Q: An arginine on a helix, able to offer both charge and a long surface to lean against, marks this site on a 2'-5' RNA ligase family protein from Devosia sp. The binder is a nanobody, with residues numbered sequentially along each chain.

Target: MRYDPRQLCMFDAPSGQPMPSREKARRRPNKFFFAIRPPAGEATAISRLAATVASQHDGAPLNADNLHVSLNGVGAYATVPPDIVDRAITAAAAVDFAPFEVVVDRFLTWDNGPKRATVLRCSAGEAELKALYSVICTALMQSGIPAEEAPGTPHMTLFYSIAVLPEQHLTKPFAWRVDRFCMIHSIHGTGRHKLRGEWLLRGTRAVDNDQPSPTRLLF

Starting nanobody: QVQLVESGGGPVEAGGSLRLSCAASGRTSGIAAMAWFRQAPGKEREFLSVLIMLLENPSIADSVKGRFTMSRDPAKITVYLQMNGLKPEDTAVYYCAAVSNPYGRNYRRPEEWDDWGQGTQVTVSS

Predicted structure:
């Protein structure tokens, strides 16, 4: 089923959680979530794209260091909860998943409110990201952390603005091998993500559709 | 470090069409965006259009929307400005611009662009 652009977008929050109000975020400023991050070269190039487009639309682009594709949420807290963080770290260490390729090349705005996200999506690797989400979800539940519903579509936020930009493909896609995932500690109001842990994908489990489609979907 | 050469200008009758070209050379792989501006005698440079190199769709200024379009050659760093329905008030020197470092820049402002061509004169007679 195609993405409904009127559906509420929750992808900058931990997976499965609604976006909190500013007041609630101030009360629970410590967010922990799993993500993948682009390699440094791709992060720099994607950050340049975000800055280039955002400057036309009064948008504030995400810094290269904050670019990510969110996976599972852990939670939001008033104080850092060492027992929950330790259990999340244990869960992440148990993940068995093979590396996979992503091609990040679909550019669009989700028109889901007055502050809209302009994002990139994948033409390849989306199924693998969803499968990795499910494996992490199972590992979190086995470590006693409640699983959250999948948010749907994996994406990378470039900036927020009032503009709605037309969907298109990048003229040159970004592509890399996803060989790791991380846990991010985000503190509301600081504008910085702190890397709390990072785990390599070394397993043999993979989604059996990592081959390119034999039929192009673009007209 | 980036050199831009405009071509395709000249005299044209009102209602006519022209297609301007801007060929980029030098360190072109780092170009983030290219734009067209124009400057009529005694006026400031006016933004016309911008193409972000990683995107397909150009942005066109409202003053010329529907008459001007911007495009590019997919094989090389060359951008075009197609001008239709030309009017005497379109008489100006037309400039191509490029930028490599996009941070903190307002692309509608001429002072925010890194590299400029020499310009090509378009003269629209009544």
């Amino acid at each position: 089923m195609r993405y409904d652009p009127r559906q509420l977008c929750m992808f900058d929050a931990p997976s499965g959680q609604p976006m909190p109000s500013r007041e609630k975020a101030r009360r629970r400023p410590n967010k922990f979530f799993f993500a993948i991050r682009p390699p440094a070269g791709e992060a720099t190039a994607i950050s340049r794209l975000a800055a280039t487009v955002a400057s036309q639309h009064d948008g504030a682009p995400l810094n290269a260091d904050n670019l990510h594709v969110s996976l599972n949420g852990v939670g939001a807290y008033a104080t850092v909860p060492p027992d929950i963080v330790d259990r999340a770290i244990t869960a992440a260490a148990a993940v068995d998943f093979a590396p996979f390729e992503v091609v990040v090349d679909r550019f669009l705005t989700w028109d889901n409110g007055p502050k809209r996200a302009t994002v990139l999506r994948c033409s390849a690797g989306e199924a693998e990201l969803k499968a990795l989400y499910s494996v992490i979800c199972t590992a979190l539940m086995q470590s006693g952390i409640p699983a959250e519903e999948a948010p749907g579509t994996p994406h990378m936020t470039l900036f927020y603005s009032i503009a709605v930009l037309p969907e298109q493909h990048l003229t040159k896609p970004f592509a890399w091998r996803v060989d790791r995932f991380c846990m991010i500690h985000s503190i509301h109001g600081t504008g910085r993500h702190k890397l709390r842990g990072e785990w390599l994908l070394r397993g043999t489990r993979a989604v059996d559709n990592d081959q390119p489609s034999p039929t192009r979907l673009l007209f | 470090q980036v050199q831009l050469v405009e071509s395709g200008g000249g005299p044209v009758e009102a209602g006519g069409s022209l297609r301007l070209s801007c060929a980029a050379s030098g360190r072109t792989s780092g170009i983030a965006a290219m734009a067209w501006f124009r400057q009529a005698p005694g006026k400031e440079r006016e933004f016309l259009s911008v193409l972000i190199m990683l995107l397909e769709n150009p942005s066109i200024a409202d003053s010329v929307k529907g008459r001007f379009t911007m495009s590019r050659d997919p094989a090389k760093i060359t951008v075009y400005l197609q001008m239709n329905g030309l009017k005497p008030e379109d008489t100006a020197v037309y400039y191509c611009a490029a930028v490599s470092n996009p941070y903190g820049r307002n692309y509608r402002r001429p002072e925010e662009w890194d590299d400029w061509g020499q310009g090509t004169q378009v003269t629209v007679s009544s």

How do they meet?

A: The structures are predictions, and every change in binding is a computational model's judgment of them, not a measurement. The nanobody's CDR3 lies along the target helix bearing that arginine, Arg48, which CDR1 also reaches. CDR2 bridges this helix and the target loop around Gln168 and Thr171.

Q: What does L54Y do in the first round?

A: Binder Leu54, in CDR2, rests against target Leu49 and Phe174 and shares a backbone hydrogen bond with Thr171. Predicted affinity is essentially unchanged, so the parent sequence stays. Tyrosine keeps those contacts and adds target Lys172, suggesting room for a ring but little reward.

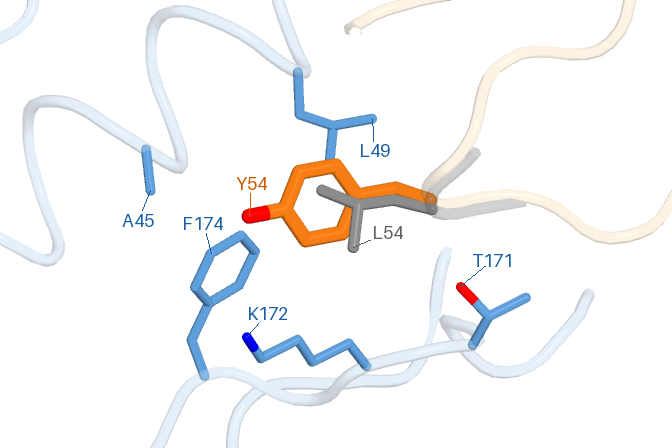
L54Y near target Leu49, Thr171, Lys172 and Phe174, with the old side chain gray, the new one orange and target residues blue. Here and below, any dashes link polar atoms that lie close in one sampled model; a bond that most other predictions lack is treated as absent in the text.

Q: What about G30F with L54F?

A: Besides Leu54, this replaces Gly30 in CDR1, whose backbone hydrogen-bonds to target Arg48. The pair ranks lower and is dropped. Its binding position is uncertain, so contacts cannot explain why.

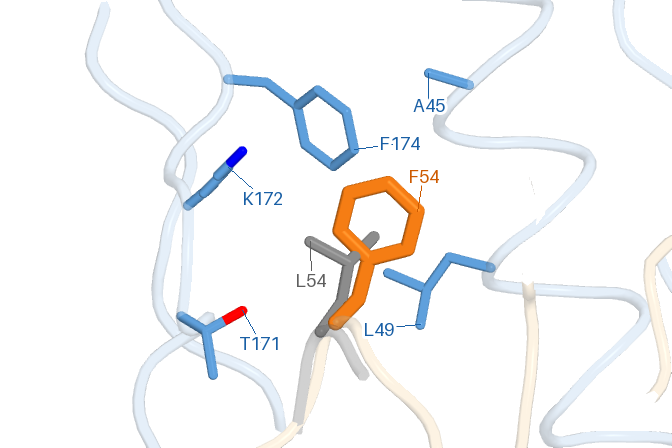
L54F beside target Leu49, Lys172 and Phe174.

Q: And L54N with S100D?

A: Leu54 touches a hydrophobic target patch, while the backbone of CDR3's Ser100 bonds to target Arg48. The predicted effect is negative. No reliable structure emerges; polar asparagine may suit that patch poorly, but either mutation could be responsible.

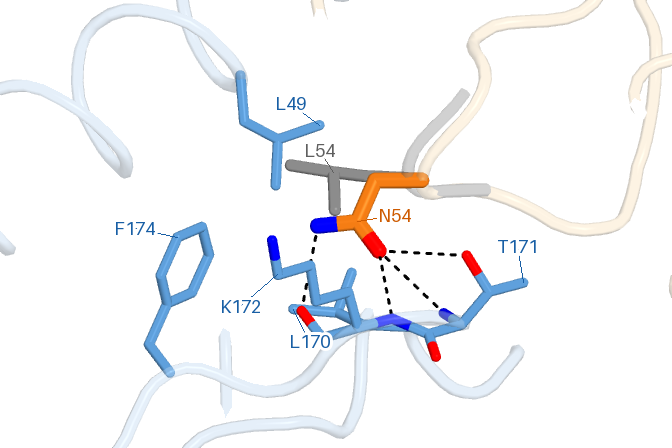
L54N beside target Leu49, Thr171 and Phe174.

Q: How do I52W, R105N and Y107S fare?

A: Binder Ile52 contacts target Thr52 and Val53, binder Arg105 bonds through its backbone to target Ser55, and binder Tyr107 lies against target Thr52 and Gln56. Predicted affinity falls sharply, and the complex cannot be placed with confidence. Crowding at 52 and losing the ring at 107 are plausible causes.

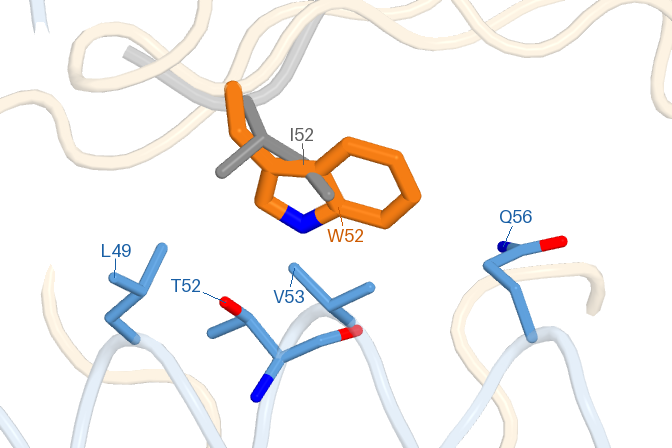
I52W beside target Thr52, Val53 and Gln56.

Q: What happens with G30D, I52L and Y107D?

A: The old binder residues all meet the target helix: Gly30 at Arg48, Ile52 and Tyr107 around Thr52. This design ranks lower, with no dependable geometry. Replacing an aromatic surface with a small charged group may hurt, though that mutation is not isolated.

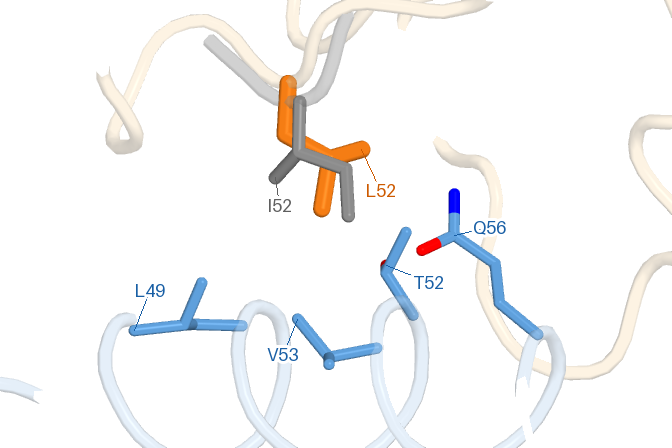
I52L beside target Leu49, Thr52 and Val53.

Q: And P102T alone?

A: Pro102 in CDR3 nestles against target Arg48, Ala51 and Thr52. The predicted effect is negative, leaving the starting design as the parent sequence. Threonine's contacts are unresolved, but proline's ring may both fit the helix and hold the loop in shape.

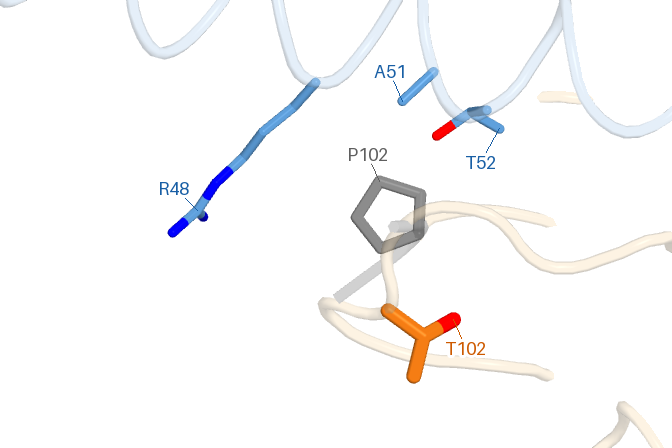
P102T beside target Arg48, Ala51 and Thr52.

Q: The next round combines G30D, S59T and R105K. What follows?

A: Binder Gly30 and Arg105 make backbone bonds to target Arg48 and Ser55, respectively, and Ser59 in CDR2 only grazes target Gln56. Predicted affinity rises, and this becomes the parent sequence. Both backbone bonds persist, Thr59 hydrogen-bonds to Gln56, and binder Asn57 gains contact with target Pro166. The new bond or a negative charge near Arg48 could help, but no single mutation can take credit.

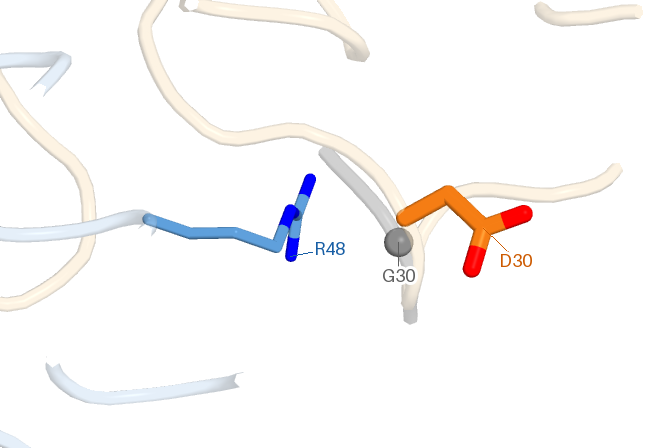
G30D beside target Arg48.

Q: From there, what do D30R, I52M and Y103T do?

A: Binder Asp30 bonds to target Arg48, and binder Ile52 touches target Thr52 and Val53. Tyr103 in CDR3 covers target Ser47, Arg48 and Ala51, hydrogen-bonding to Ser47 and the Arg48 backbone. The variant ranks far lower. Without a trustworthy structure, repulsion from Arg48 and loss of the tyrosine's surface remain guesses.

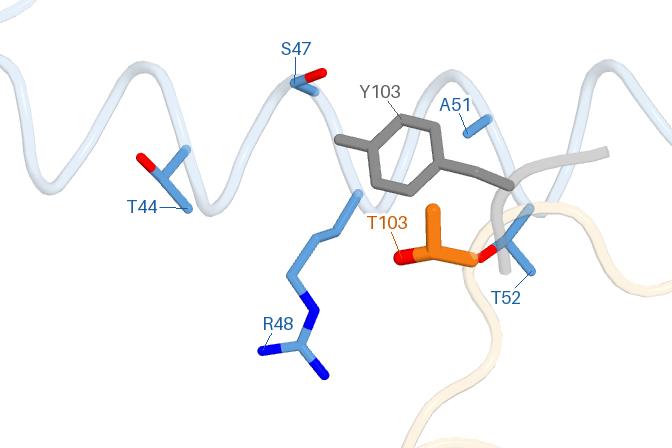
Y103T beside target Ser47, Arg48 and Ala51.

Q: What about V50A, L54F and Y103N?

A: In the parent sequence, CDR2's Val50 touches target Gln56, Leu54 meets target Leu49 and Lys172, and Tyr103 covers the helix around Arg48. Predicted affinity falls. Phe54 adds target Phe174, but Ala50 hardly reaches Gln56 and Asn103 has no stable contact. Binder Leu55, Asn57 and Pro102 also lose touch with target Leu49, Pro166 and Arg48, respectively. The smaller side chains probably give up more than phenylalanine adds.

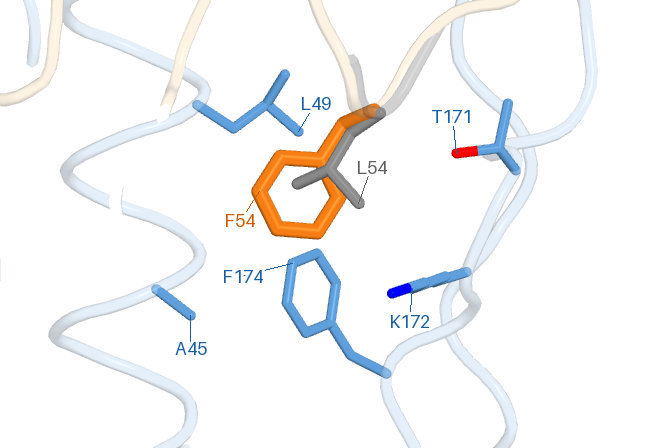
L54F beside target Ala45, Leu49, Lys172 and Phe174.

Q: And Y107F by itself?

A: Binder Tyr107 sits against target Thr52 and Gln56, and the mutation removes only its hydroxyl. The predicted effect is strongly positive, so it is carried forward. The new phenylalanine keeps both contacts and adds target Ser55, including a bond between their backbones. Binder Pro102 also bonds to Ser55 and Thr59 settles against Gln56, although Leu55 and Tyr103 lose packing with target Leu49 and Ser47. A ring without the hydroxyl may let CDR3 seat more closely.

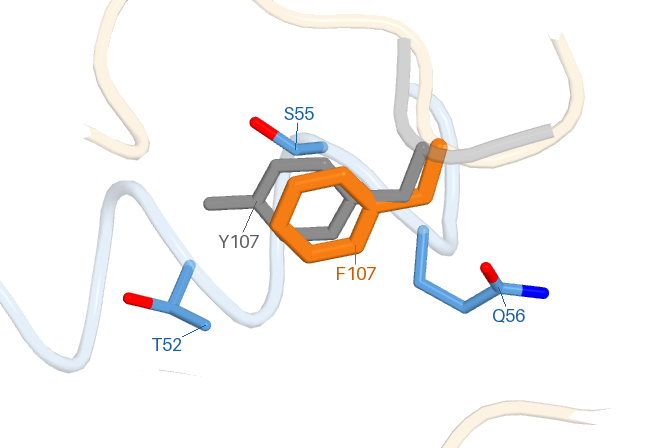
Y107F beside target Thr52, Ser55 and Gln56.

Q: What comes of L54F, T59I and R108N?

A: Binder Leu54 touches target Leu49 and Lys172, and binder Thr59 touches target Gln56. Arg108 in CDR3 bonds to the Gln56 backbone and forms a salt bridge with target Asp58. Predicted affinity falls steeply, so the parent sequence stays. Phe54 trades Lys172 for Phe174 and Ile59 adds target His57, while Asn108 merely brushes Gln56. Losing the salt bridge is a likely cause, though it is not tested alone.

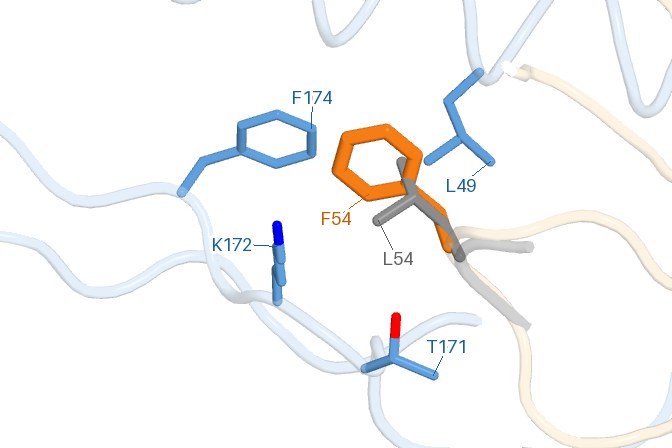
L54F beside target Leu49, Thr171, Lys172 and Phe174.

Q: How about A32V with G104A?

A: Ala32 in CDR1 skims target Arg48 and Thr52, while Gly104 in CDR3 has no lasting contact. The pair ranks higher and joins the parent sequence. Val32 presses against Thr52, and the Ala104 backbone bonds to target Gln56. Binder Leu55 regains target Leu49, binder Glu56 reaches target His169, and Pro102 gains a backbone bond with Thr52, while binder Val50, Asn57 and Thr59 lose some packing. Slightly larger side chains may fill a gap and stiffen the loop.

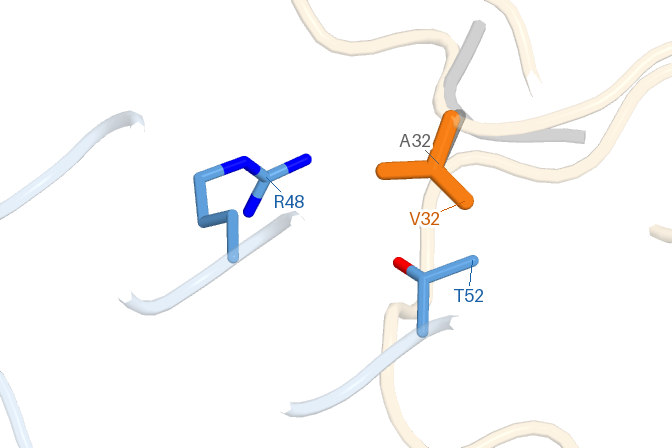
A32V beside target Arg48 and Thr52.

Q: What does D30Y do?

A: Binder Asp30 holds target Arg48 through its backbone. The predicted effect is neutral, so aspartate stays. Tyrosine keeps that bond, and binder Leu54 picks up target Phe174. This suggests that the charge at 30 is not essential.

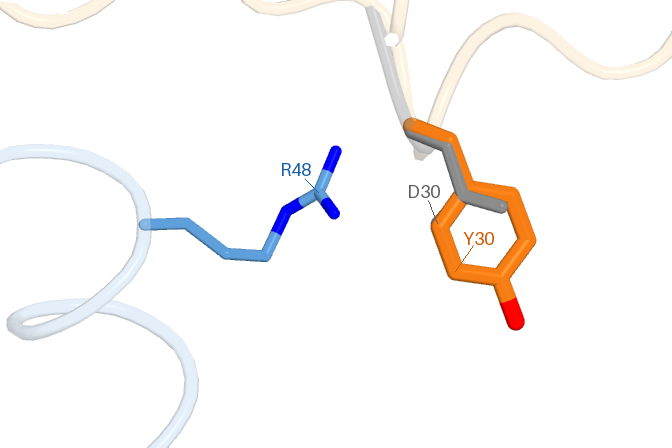
D30Y beside target Arg48.

Q: And V32D?

A: Binder Val32 leans on target Thr52. With aspartate, the design ranks lower and is set aside. Asp32 forms a salt bridge with target Arg48, but the Thr52 contact disappears, as do the backbone bonds from binder Asp30 and Ser100 to Arg48. The new charge may draw the arginine away from more useful partners.

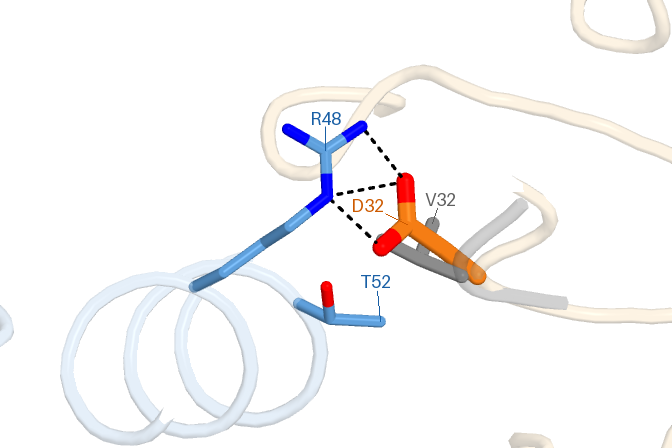
V32D beside target Arg48 and Thr52.

Q: Which design ranks highest overall?

A: The one carrying G30D, A32V, S59T, G104A, R105K and Y107F. It ranks far higher than the start and has a confidently predicted interface.

Final nanobody: QVQLVESGGGPVEAGGSLRLSCAASGRTSDIVAMAWFRQAPGKEREFLSVLIMLLENPTIADSVKGRFTMSRDPAKITVYLQMNGLKPEDTAVYYCAAVSNPYAKNFRRPEEWDDWGQGTQVTVSS

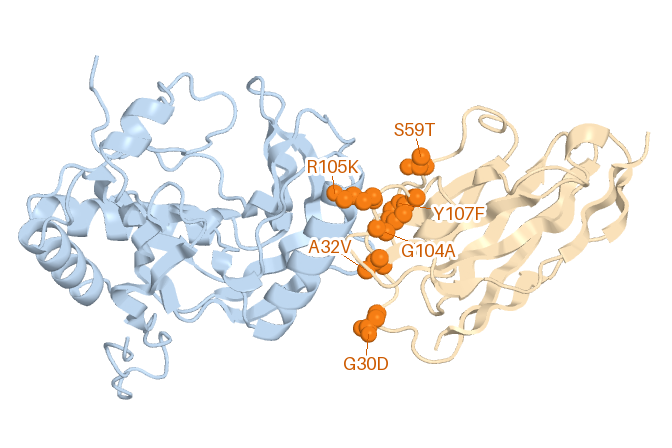
The final complex, with the target pale blue, the binder pale orange and side chains that differ from the start as orange spheres.

Q: What does this target want from a binder?

A: The predictions favor snug nonpolar side chains around target Thr52: proline at binder position 102, valine rather than aspartate at 32, and above all phenylalanine rather than tyrosine at 107. Alanine at 104 is favored together with Val32. Binder Ile52, Tyr103 and Arg108 seem worth keeping, though that evidence comes only from combined mutations.

In CDR2, binder Leu54 and Leu55 cover the hydrophobic patch at target Leu49, with tyrosine tolerated at 54, while the loop's backbone bonds to target Gln168 and Thr171. Target Arg48 appears best served by backbone bonds from binder positions 30 and 100. The predictions argue against trading those bonds for a salt bridge, or replacing the rings along the helix with small polar side chains.